Side-chain changes in a nanobody designed against a DUF479 domain-containing protein

The target is a DUF479 domain-containing protein from a Saprospiraceae bacterium.

Target sequence: MNFLAHFLLVQHNESWIVGNYIADFIKGNAIYAYPADVQEGIRVHRAIDTFTDQHPVVLQGVRRLRERHSKYSPVLVDVYYDYVLSLHWDKYTDQELLDFTRSMYAVLESHAALLPESFQRRLELMIADDWLMRYTNLEGLEEAFHRIKRRASKPELFDRAVDSLLAHLPALEEEFQLFFPELMVEVEVTARERPGG

Starting nanobody, numbered sequentially along the chain rather than by an antibody scheme: QVQLQESGGGLVQAGGSLRLSCAASGSKIENYTNGWYRQAPGKQRELVAAITMTGRTLYANSVKGRFTISRDNAANTVYLQMNSLKPEDTAVYYCNVRTLKQILKGGGYWGQGTQVTVSS

A model of the two together, with the target as the first chain:
Amino acid sequence: MNFLAHFLLVQHNESWIVGNYIADFIKGNAIYAYPADVQEGIRVHRAIDTFTDQHPVVLQGVRRLRERHSKYSPVLVDVYYDYVLSLHWDKYTDQELLDFTRSMYAVLESHAALLPESFQRRLELMIADDWLMRYTNLEGLEEAFHRIKRRASKPELFDRAVDSLLAHLPALEEEFQLFFPELMVEVEVTARERPGG
Amino acid sequence: QVQLQESGGGLVQAGGSLRLSCAASGSKIENYTNGWYRQAPGKQRELVAAITMTGRTLYANSVKGRFTISRDNAANTVYLQMNSLKPEDTAVYYCNVRTLKQILKGGGYWGQGTQVTVSS
């Protein structure tokens, strides 16, 4: 799962949004440089990824891609799931997709002073290039896979990644609709946020 | 509009068992995520167990292995089987149902609650 899905799942807590933004770049003891609630957001981000990576329905989609994409099949599914989420956005929330992305950028900007300068510069790029909207269309996905494959040890395994998405889209959509509600409830169980009533 | 009626609470000795029921009317519970919550005196309400529309079950760590959530779609009823009860399980237990859009908002429809008291 990438930023769009992570932010949707944690949007109720601004510190968790910050934690989810930085989580992939924080290693070892660096987590302790941040406020306790941001640290909790980092741990929630990692729990979301663990739940996703081990889920039988997600693994079914990964297995389907292995013949063509081999060891990068999990990376492809992670990207594909943000795209599928965007296609069915109104099923999961009443918020408009564009408005949601702008509110996430606003939350991150309002907390930017907590971040090292490198993360502040990265946030400026994220907003300017509209990373949250990047994965919501096929052109953006092509660009994303083009960037990812430049850093891959076997870049040919990303060949025709968007063609693979389109060929398997109905199966990916069915898998996502089974998986994502379970993840939404899992995040609530671990969030300790009091249910509204 | 969904209406929920809990039953099956009461007084039980530690180590004992109870089965809570949540009967729904006004809509089919299979169209919702179903949950059981509890609130002890002076504490915040907490999620105990959930069953999704696809039937996946999720539990709070404090009740794993002791409690089982299940759903009977024909009876339009959700159950919570509570085994090996402890005094710490003493609370008012509430049934809740939520659509997909309501899961992240913490909303949905609530029952009135049923008291569970576990004596030592």
């Amino acid at each position: 799962m990438n930023f769009l899905a992570h932010f949707l799942l944690v949007q109720h807590n601004e510190s968790w949004i910050v934690g989810n933004y930085i989580a992939d770049f924080i290693k070892g003891n660096a987590i302790y440089a941040y406020p306790a609630d941001v640290q909790e957001g980092i741990r929630v981000h990692r729990a979301i990824d663990t739940f996703t990576d081990q889920h039988p329905v997600v693994l079914q989609g990964v297995r389907r891609l292995r013949e063509r994409h081999s060891k990068y099949s999990p990376v492809l599914v992670d990207v594909y799931y943000d795209y599928v989420l965007s296609l069915h956005w109104d099923k999961y929330t009443d918020q408009e997709l564009l408005d949601f992305t702008r509110s996430m950028y606003a939350v991150l900007e309002s907390h930017a002073a907590l971040l090292p300068e490198s993360f502040q510069r990265r946030l400026e790029l994220m907003i300017a290039d509209d990373w949250l909207m990047r994965y919501t269309n096929l052109e953006g996905l092509e660009e994303a896979f083009h960037r990812i494959k430049r850093r891959a040890s076997k870049p040919e395994l990303f060949d025709r990644a968007v063609d693979s998405l389109l060929a398997h889209l109905p199966a990916l959509e069915e898998e996502f609709q089974l998986f994502f509600p379970e993840l939404m409830v899992e995040v609530e169980v671990t969030a300790r946020e009091r249910p509204g009533g | 509009q969904v209406q929920l009626q809990e039953s099956g609470g009461g007084l039980v000795q530690a180590g004992g068992s109870l089965r809570l029921s949540c009967a729904a009317s006004g809509s089919k519970i299979e169209n919702y995520t179903n949950g059981w919550y509890r609130q002890a005196p002076g504490k915040q309400r907490e999620l105990v167990a959930a069953i999704t529309m696809t039937g996946r079950t999720l539990y709070a760590n404090s009740v794993k292995g002791r409690f089982t959530i299940s759903r009977d779609n024909a009876a339009n009823t959700v159950y919570l089987q509570m085994n090996s009860l402890k005094p710490e399980d003493t609370a008012v237990y509430y049934c809740n149902v939520r659509t997909l859009k309501q899961i992240l908002k913490g909303g949905g429809y609530w029952g009135q609650g049923t008291q569970v008291t576990v004596s030592s």

All structures and binding effects described here are computed, and none is measured in an experiment.

The first candidate changes arginine 56 to tyrosine in the nanobody's CDR2 loop and lysine 105 to histidine in CDR3. Arg56 forms a salt bridge with target Glu182, and Lys105 forms one with target Asp94. Predicted binding is stronger, and this becomes the best design so far. Tyr56 lies against target Phe51, Glu182 and Glu186 and hydrogen-bonds to Glu186, while His105 hydrogen-bonds to target Thr93. The broad ring may outweigh the lost charge pairs, although either change could be responsible.

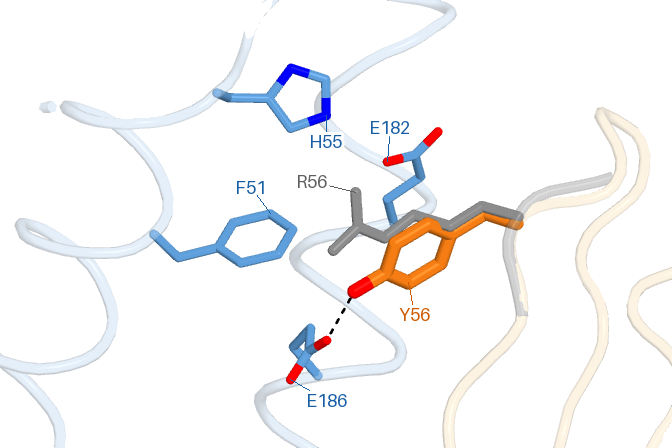
Arginine 56 to tyrosine near target Phe51, Glu182 and Glu186, with the old side chain gray, the new one orange and target residues blue. Throughout, dashed lines are the polar contacts of just the one model drawn; some don't hold up in repeat predictions, and the text doesn't count them.

The next candidate returns tyrosine 56 to arginine, removing that ring, and changes isoleucine 103 to lysine in CDR3, where Ile103 rests on target Met184 and Val185. Predicted affinity is far lower, and the changes are dropped. No reliable binding arrangement emerges. Since the starting design accommodates Arg56, the likelier cause is a charged lysine facing a nonpolar patch.

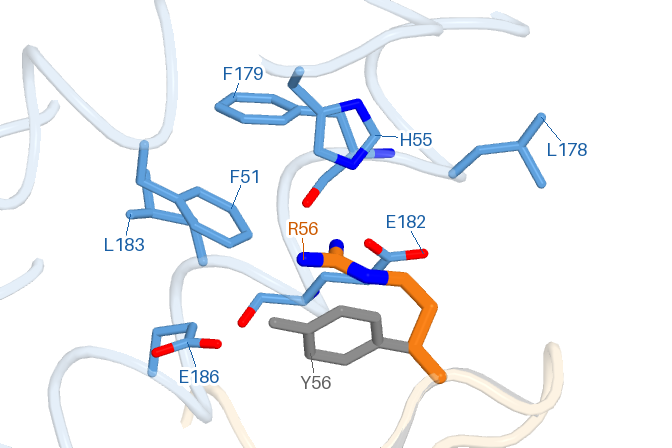
Tyrosine 56 to arginine, overlaid on the earlier design's pose, near target Phe51, Glu182 and Glu186.

Leucine 58 to serine in CDR2 is then combined with histidine 105 to threonine. Leu58 touches target Val185, Glu186 and Val189, and His105 bonds to target Thr93. The modelled interface improves greatly, and both changes are carried forward. Ser58 hydrogen-bonds to Glu186, while Thr105 has no lasting contact. Nanobody Leu47, Thr52 and Ala60 gain contacts with target Arg192, Val185 and Glu193, respectively, so a smaller residue at 58 may let the nanobody settle more closely against this helix.

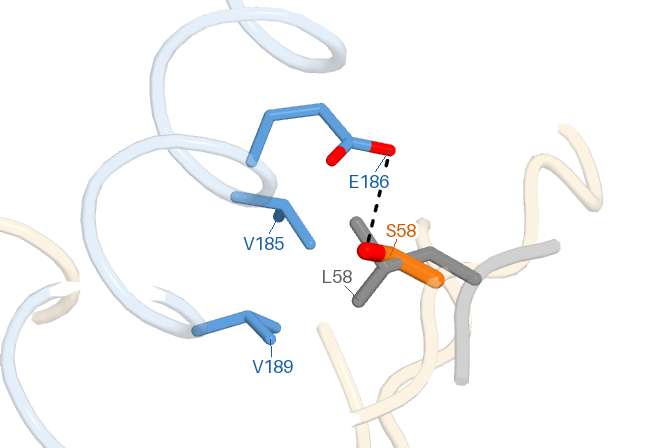
Leucine 58 to serine beside target Val185, Glu186 and Val189.

Another candidate changes threonine 52 to isoleucine in CDR2 and isoleucine 103 to valine. Thr52 touches target Val185, and Ile103 now touches target Met184, Val185 and Glu188. The candidate is predicted to bind more tightly and becomes the best design so far. Ile52 extends across target Pro181, Glu182 and Val185, while Val103 keeps Met184 and Glu188. Both present nonpolar surface to the same helix, and the gain may reflect a better distribution of bulk between them.

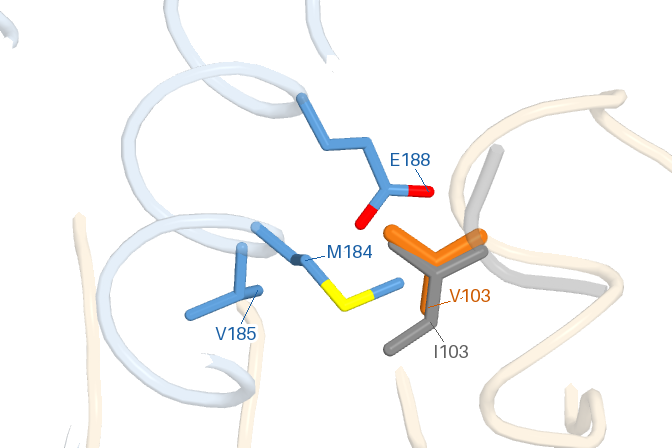
Isoleucine 103 to valine beside target Met184, Val185 and Glu188.

Isoleucine 52 to alanine is paired with tyrosine 56 to phenylalanine. Ile52 covers target Pro181, Glu182 and Val185, and Tyr56 touches Glu182 and Val185 while bonding to Glu186. Predicted affinity is about the same, and the best design so far is retained. Ala52 only grazes the helix, and Phe56 loses the hydrogen bond but touches target Phe51, Glu182 and Val185. A new bond from nanobody Thr54 to Glu182 may offset the losses.

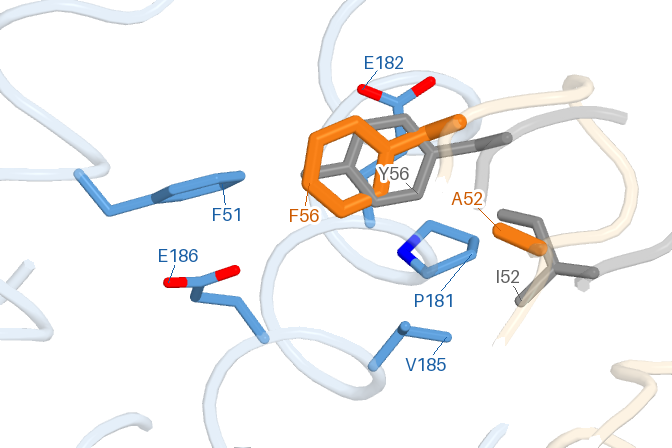
Tyrosine 56 to phenylalanine and isoleucine 52 to alanine near target Phe51, Pro181, Glu182, Val185 and Glu186.

The following candidate changes isoleucine 52 to proline and, in CDR3, leucine 100 to isoleucine. Both original residues touch target Pro181, with Leu100 also meeting target Tyr92 and Met184. The modelled interface deteriorates, and neither change is kept. Both replacements preserve their partners and Ile100 adds target Lys91, although nanobody Tyr56 loses its packing against target Glu186. The contacts offer little explanation, but proline may constrain the loop unhelpfully.

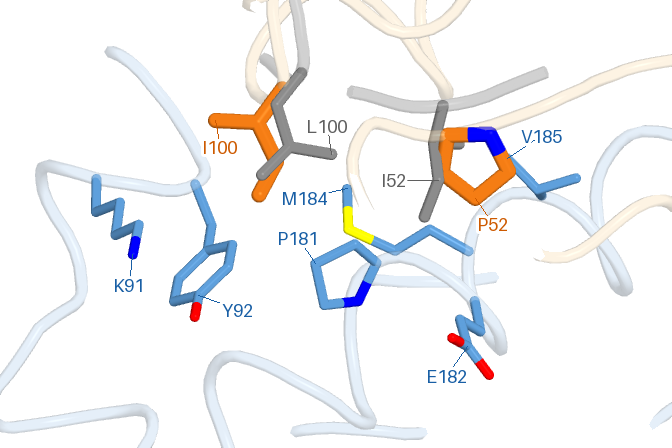
Leucine 100 to isoleucine and isoleucine 52 to proline near target Tyr92, Pro181, Met184 and Val185.

Next come isoleucine 52 to leucine and tyrosine 56 to proline, at residues that share target Glu182 and Val185 as partners. Predicted binding is weaker, so the pair is set aside. Leu52 keeps the contacts of isoleucine, whereas Pro56 touches only Glu182 and loses the bond to target Glu186. Removing the broad ring and restricting the backbone plausibly account for the decline.

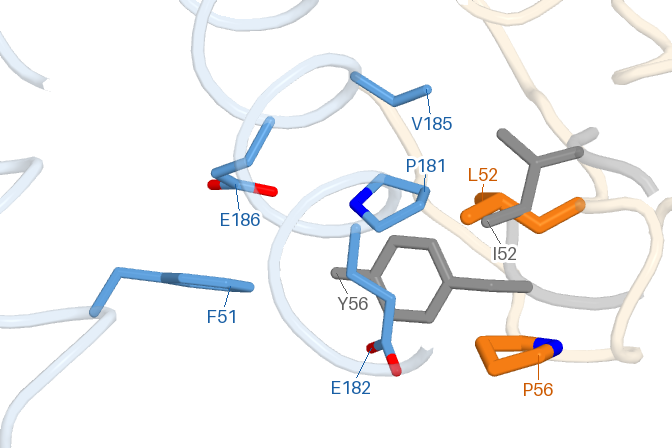
Isoleucine 52 to leucine and tyrosine 56 to proline near target Pro181, Glu182, Val185 and Glu186.

A further candidate changes threonine 57 to asparagine in CDR2 and glutamine 102 to tryptophan in CDR3. Thr57 just brushes target Glu186, and Gln102 has no consistent partner. The combination is computed to be unfavorable and is not adopted. Asn57 makes no stable contact, and Trp102 scarcely reaches target Asp94. These peripheral contacts do not explain the result.

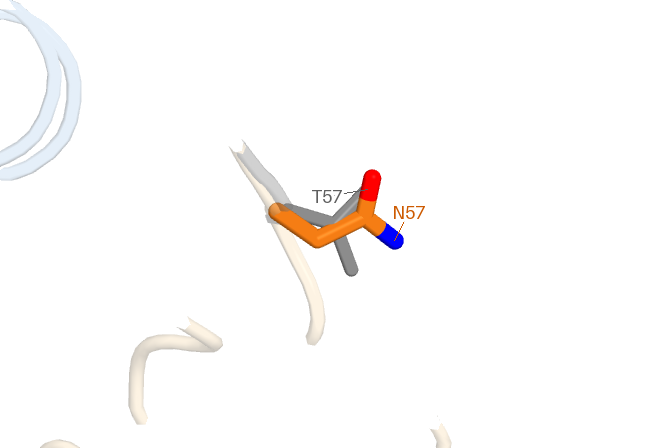
Threonine 57 to asparagine, with no target residue close enough to be drawn.

Alanine 50 to serine and tyrosine 59 to arginine both fall in CDR2. Ala50 lightly touches target Val185 and Val189, and Tyr59 lightly touches Val189. Predicted binding is essentially unchanged, and the best design so far stands. Ser50 rests against Val185, while Arg59 remains marginal. Nanobody Ser58 exchanges its bond to target Glu186 for contact with Val185, which suggests that this bond is replaceable.

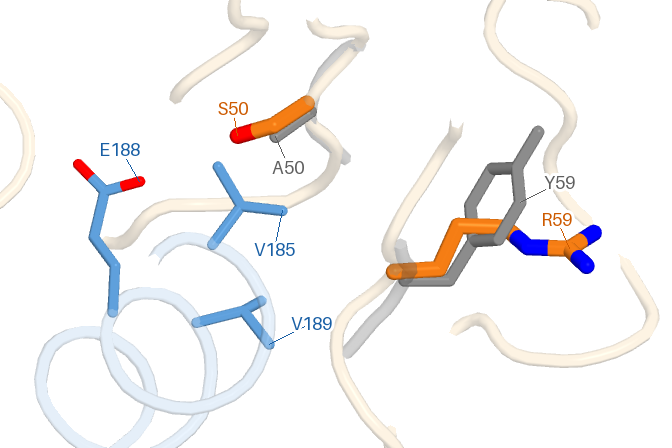
Alanine 50 to serine and tyrosine 59 to arginine near target Val185, Glu188 and Val189.

Isoleucine 52 to tryptophan is tested with lysine 101 to arginine in CDR3. Ile52 spans target Pro181, Glu182 and Val185. Lys101 lies along target Lys91, Tyr92 and Thr93, hydrogen-bonds to the backbone of Asp90 and forms a salt bridge with Asp94. Predicted affinity is much lower, and both changes are discarded. Arg101 keeps the polar interactions but loses Lys91, and Trp52 loses Glu182. Tryptophan may be too bulky here, though its effect cannot be separated from that of arginine.

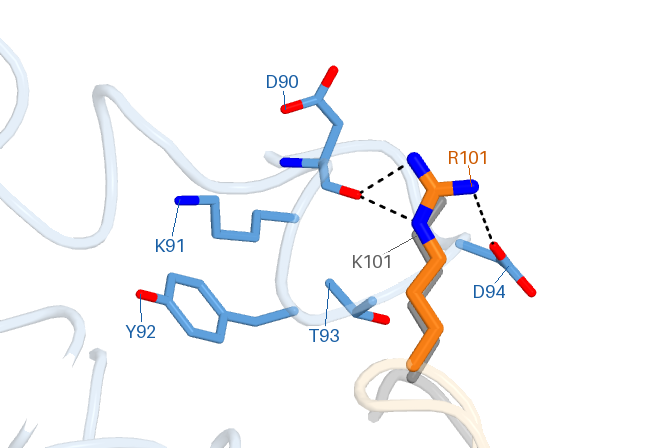
Lysine 101 to arginine beside target Asp90, Lys91, Tyr92, Thr93 and Asp94.

Another candidate combines isoleucine 52 to valine with arginine 98 to lysine in CDR3. Ile52 sits on the target helix around Glu182, and Arg98 forms a salt bridge with target Glu188. The modelled interface holds roughly steady, and the changes are not carried forward. Val52 keeps the same partners, and Lys98 preserves the salt bridge. Retaining a branched nonpolar residue and a positive charge probably explains the tolerance.

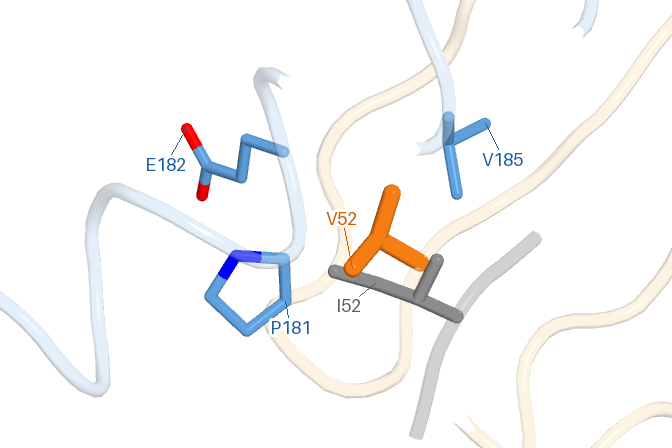
Isoleucine 52 to valine beside target Pro181, Glu182 and Val185.

Isoleucine 52 to alanine is then paired with serine 58 to leucine, replacing the residue that covers target Pro181, Glu182 and Val185 and the one that bonds to target Glu186. This candidate is predicted to bind much more weakly and is dropped. Ala52 hardly reaches Val185. Leu58 touches Val185, Glu186 and Val189 without a hydrogen bond, and nanobody Tyr56 no longer packs against Glu186. Because Ala52 is tolerated alongside Phe56, leucine is the likelier cause despite its wider contact.

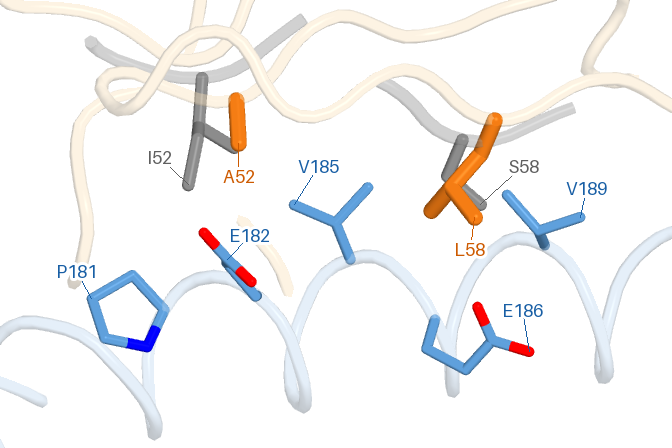
Serine 58 to leucine and isoleucine 52 to alanine near target Pro181, Glu182, Val185, Glu186 and Val189.

The next candidate joins serine 58 to leucine with valine 103 to isoleucine. Ser58 bonds to target Glu186, and Val103 touches target Met184 and Glu188. The modelled interface deteriorates sharply, and neither change is retained. The nanobody shifts, with Leu58 again on Val185, Glu186 and Val189, and Ile103 on Met184 and Val185. Nanobody Ile52, Tyr56 and Leu100 each lose contact with part of this helix, suggesting that the added bulk displaces them.

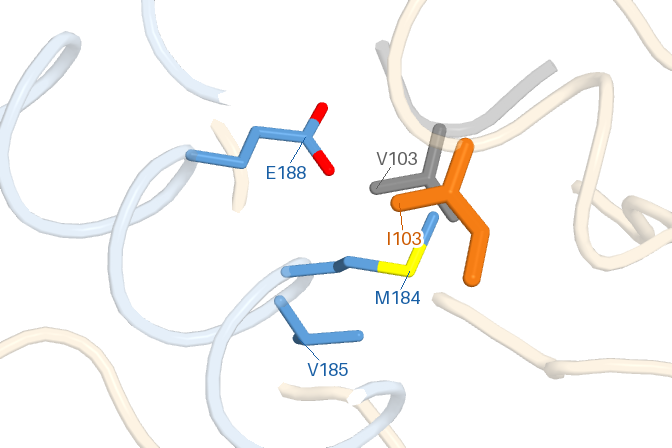
Valine 103 to isoleucine beside target Met184, Val185 and Glu188.

Arginine 98 to glycine is combined with leucine 100 to phenylalanine. Arg98 pairs with target Glu188, and Leu100 lies among target Tyr92, Pro181 and Met184. The changes are computed to be highly unfavorable and are set aside. Gly98 makes no lasting contact, and Phe100 trades Tyr92 for Val185 as the nanobody moves. Both the missing charge and the larger side chain may contribute, and a new salt bridge from nanobody Lys64 to target Glu186 does not compensate.

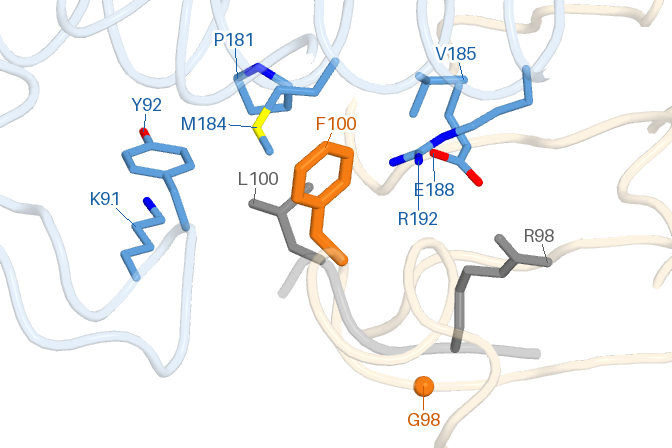
Leucine 100 to phenylalanine and arginine 98 to glycine near target Tyr92, Pro181, Met184, Val185 and Glu188.

Serine 58 to arginine is tested with tyrosine 59 to phenylalanine. Ser58 bonds to target Glu186, while Tyr59 skims target Val189. Predicted binding is far weaker, and the best design so far is retained. Arg58 forms a salt bridge with Glu186 and touches Val185 and Val189, while Phe59 stays peripheral. As with Leu58, nanobody Tyr56 loses its packing against Glu186, which points to crowding even when the charges are complementary.

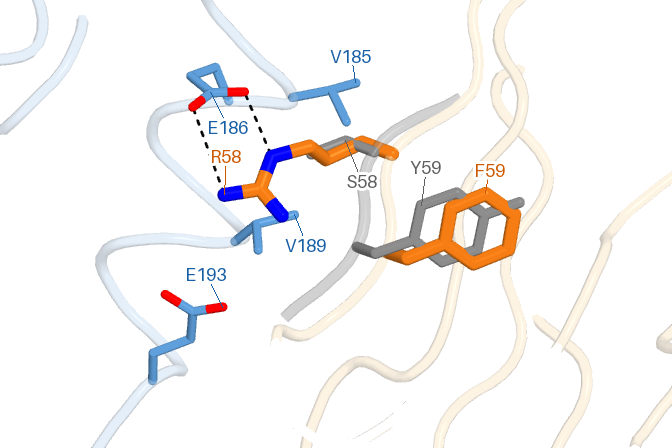
Serine 58 to arginine and tyrosine 59 to phenylalanine near target Val185, Glu186, Val189 and Glu193.

A further candidate changes leucine 100 to tyrosine and glycine 106 to lysine, both in CDR3. Leu100 touches target Tyr92, Pro181 and Met184, whereas Gly106 has no regular partner. Predicted affinity is lower, and the changes are not kept. Tyr100 exchanges Met184 for target Lys91, and Lys106 touches target Glu188 as nanobody Val103 loses it. The nanobody shifts, bringing its Lys43 and the like-charged Glu46 close to target Glu193. Either larger side chain could be disturbing the fit.

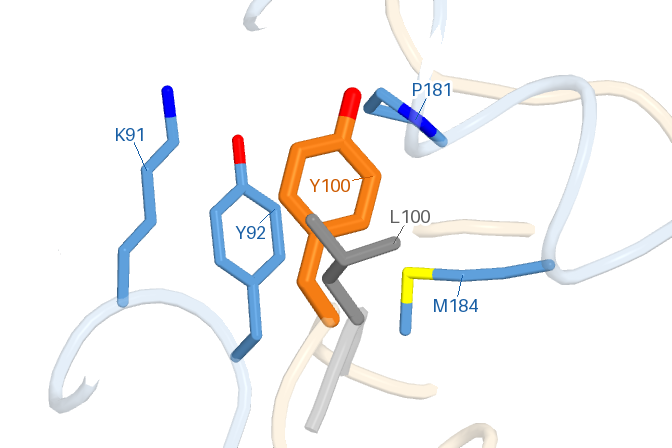
Leucine 100 to tyrosine near target Lys91, Tyr92, Pro181 and Met184.

The best design overall is the fourth candidate, which differs from the start at Ile52, Tyr56, Ser58, Val103 and Thr105. It is predicted to bind far more tightly than the starting nanobody, with a confidently modelled interface.

Final sequence: QVQLQESGGGLVQAGGSLRLSCAASGSKIENYTNGWYRQAPGKQRELVAAIIMTGYTSYANSVKGRFTISRDNAANTVYLQMNSLKPEDTAVYYCNVRTLKQVLTGGGYWGQGTQVTVSS

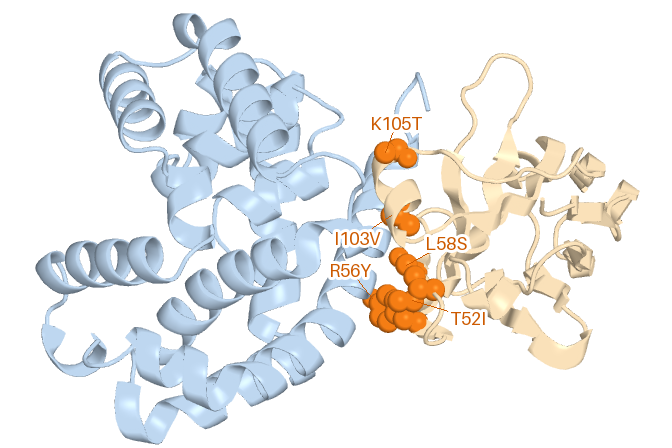
The final complex, with the target pale blue, the nanobody pale orange and side chains that differ from the start shown as orange spheres.

The predictions favor a binder that lies closely along the target helix from Pro181 to Val189. In CDR2, they favor a modest nonpolar residue such as isoleucine or valine at 52, an aromatic ring at 56 and a small serine at 58 facing target Glu186. In CDR3, they favor a positive charge at 98 for target Glu188, leucine at 100 between target Tyr92 and Pro181, lysine at 101 for target Asp90 through Asp94, and valine at 103 against target Met184. Nanobody Leu47, on target Glu188 and Val189, and Leu104, on target Leu8, Leu9 and Met184, complete the interface but are never varied. Position 105 needs no steady contact.

The predictions most consistently disfavor a large residue at 58, even one that adds a salt bridge. They also argue against tryptophan at 52, proline at 52 or 56, glycine at 98, aromatic rings at 100 and lysine at 103, although each of these is seen only alongside another change.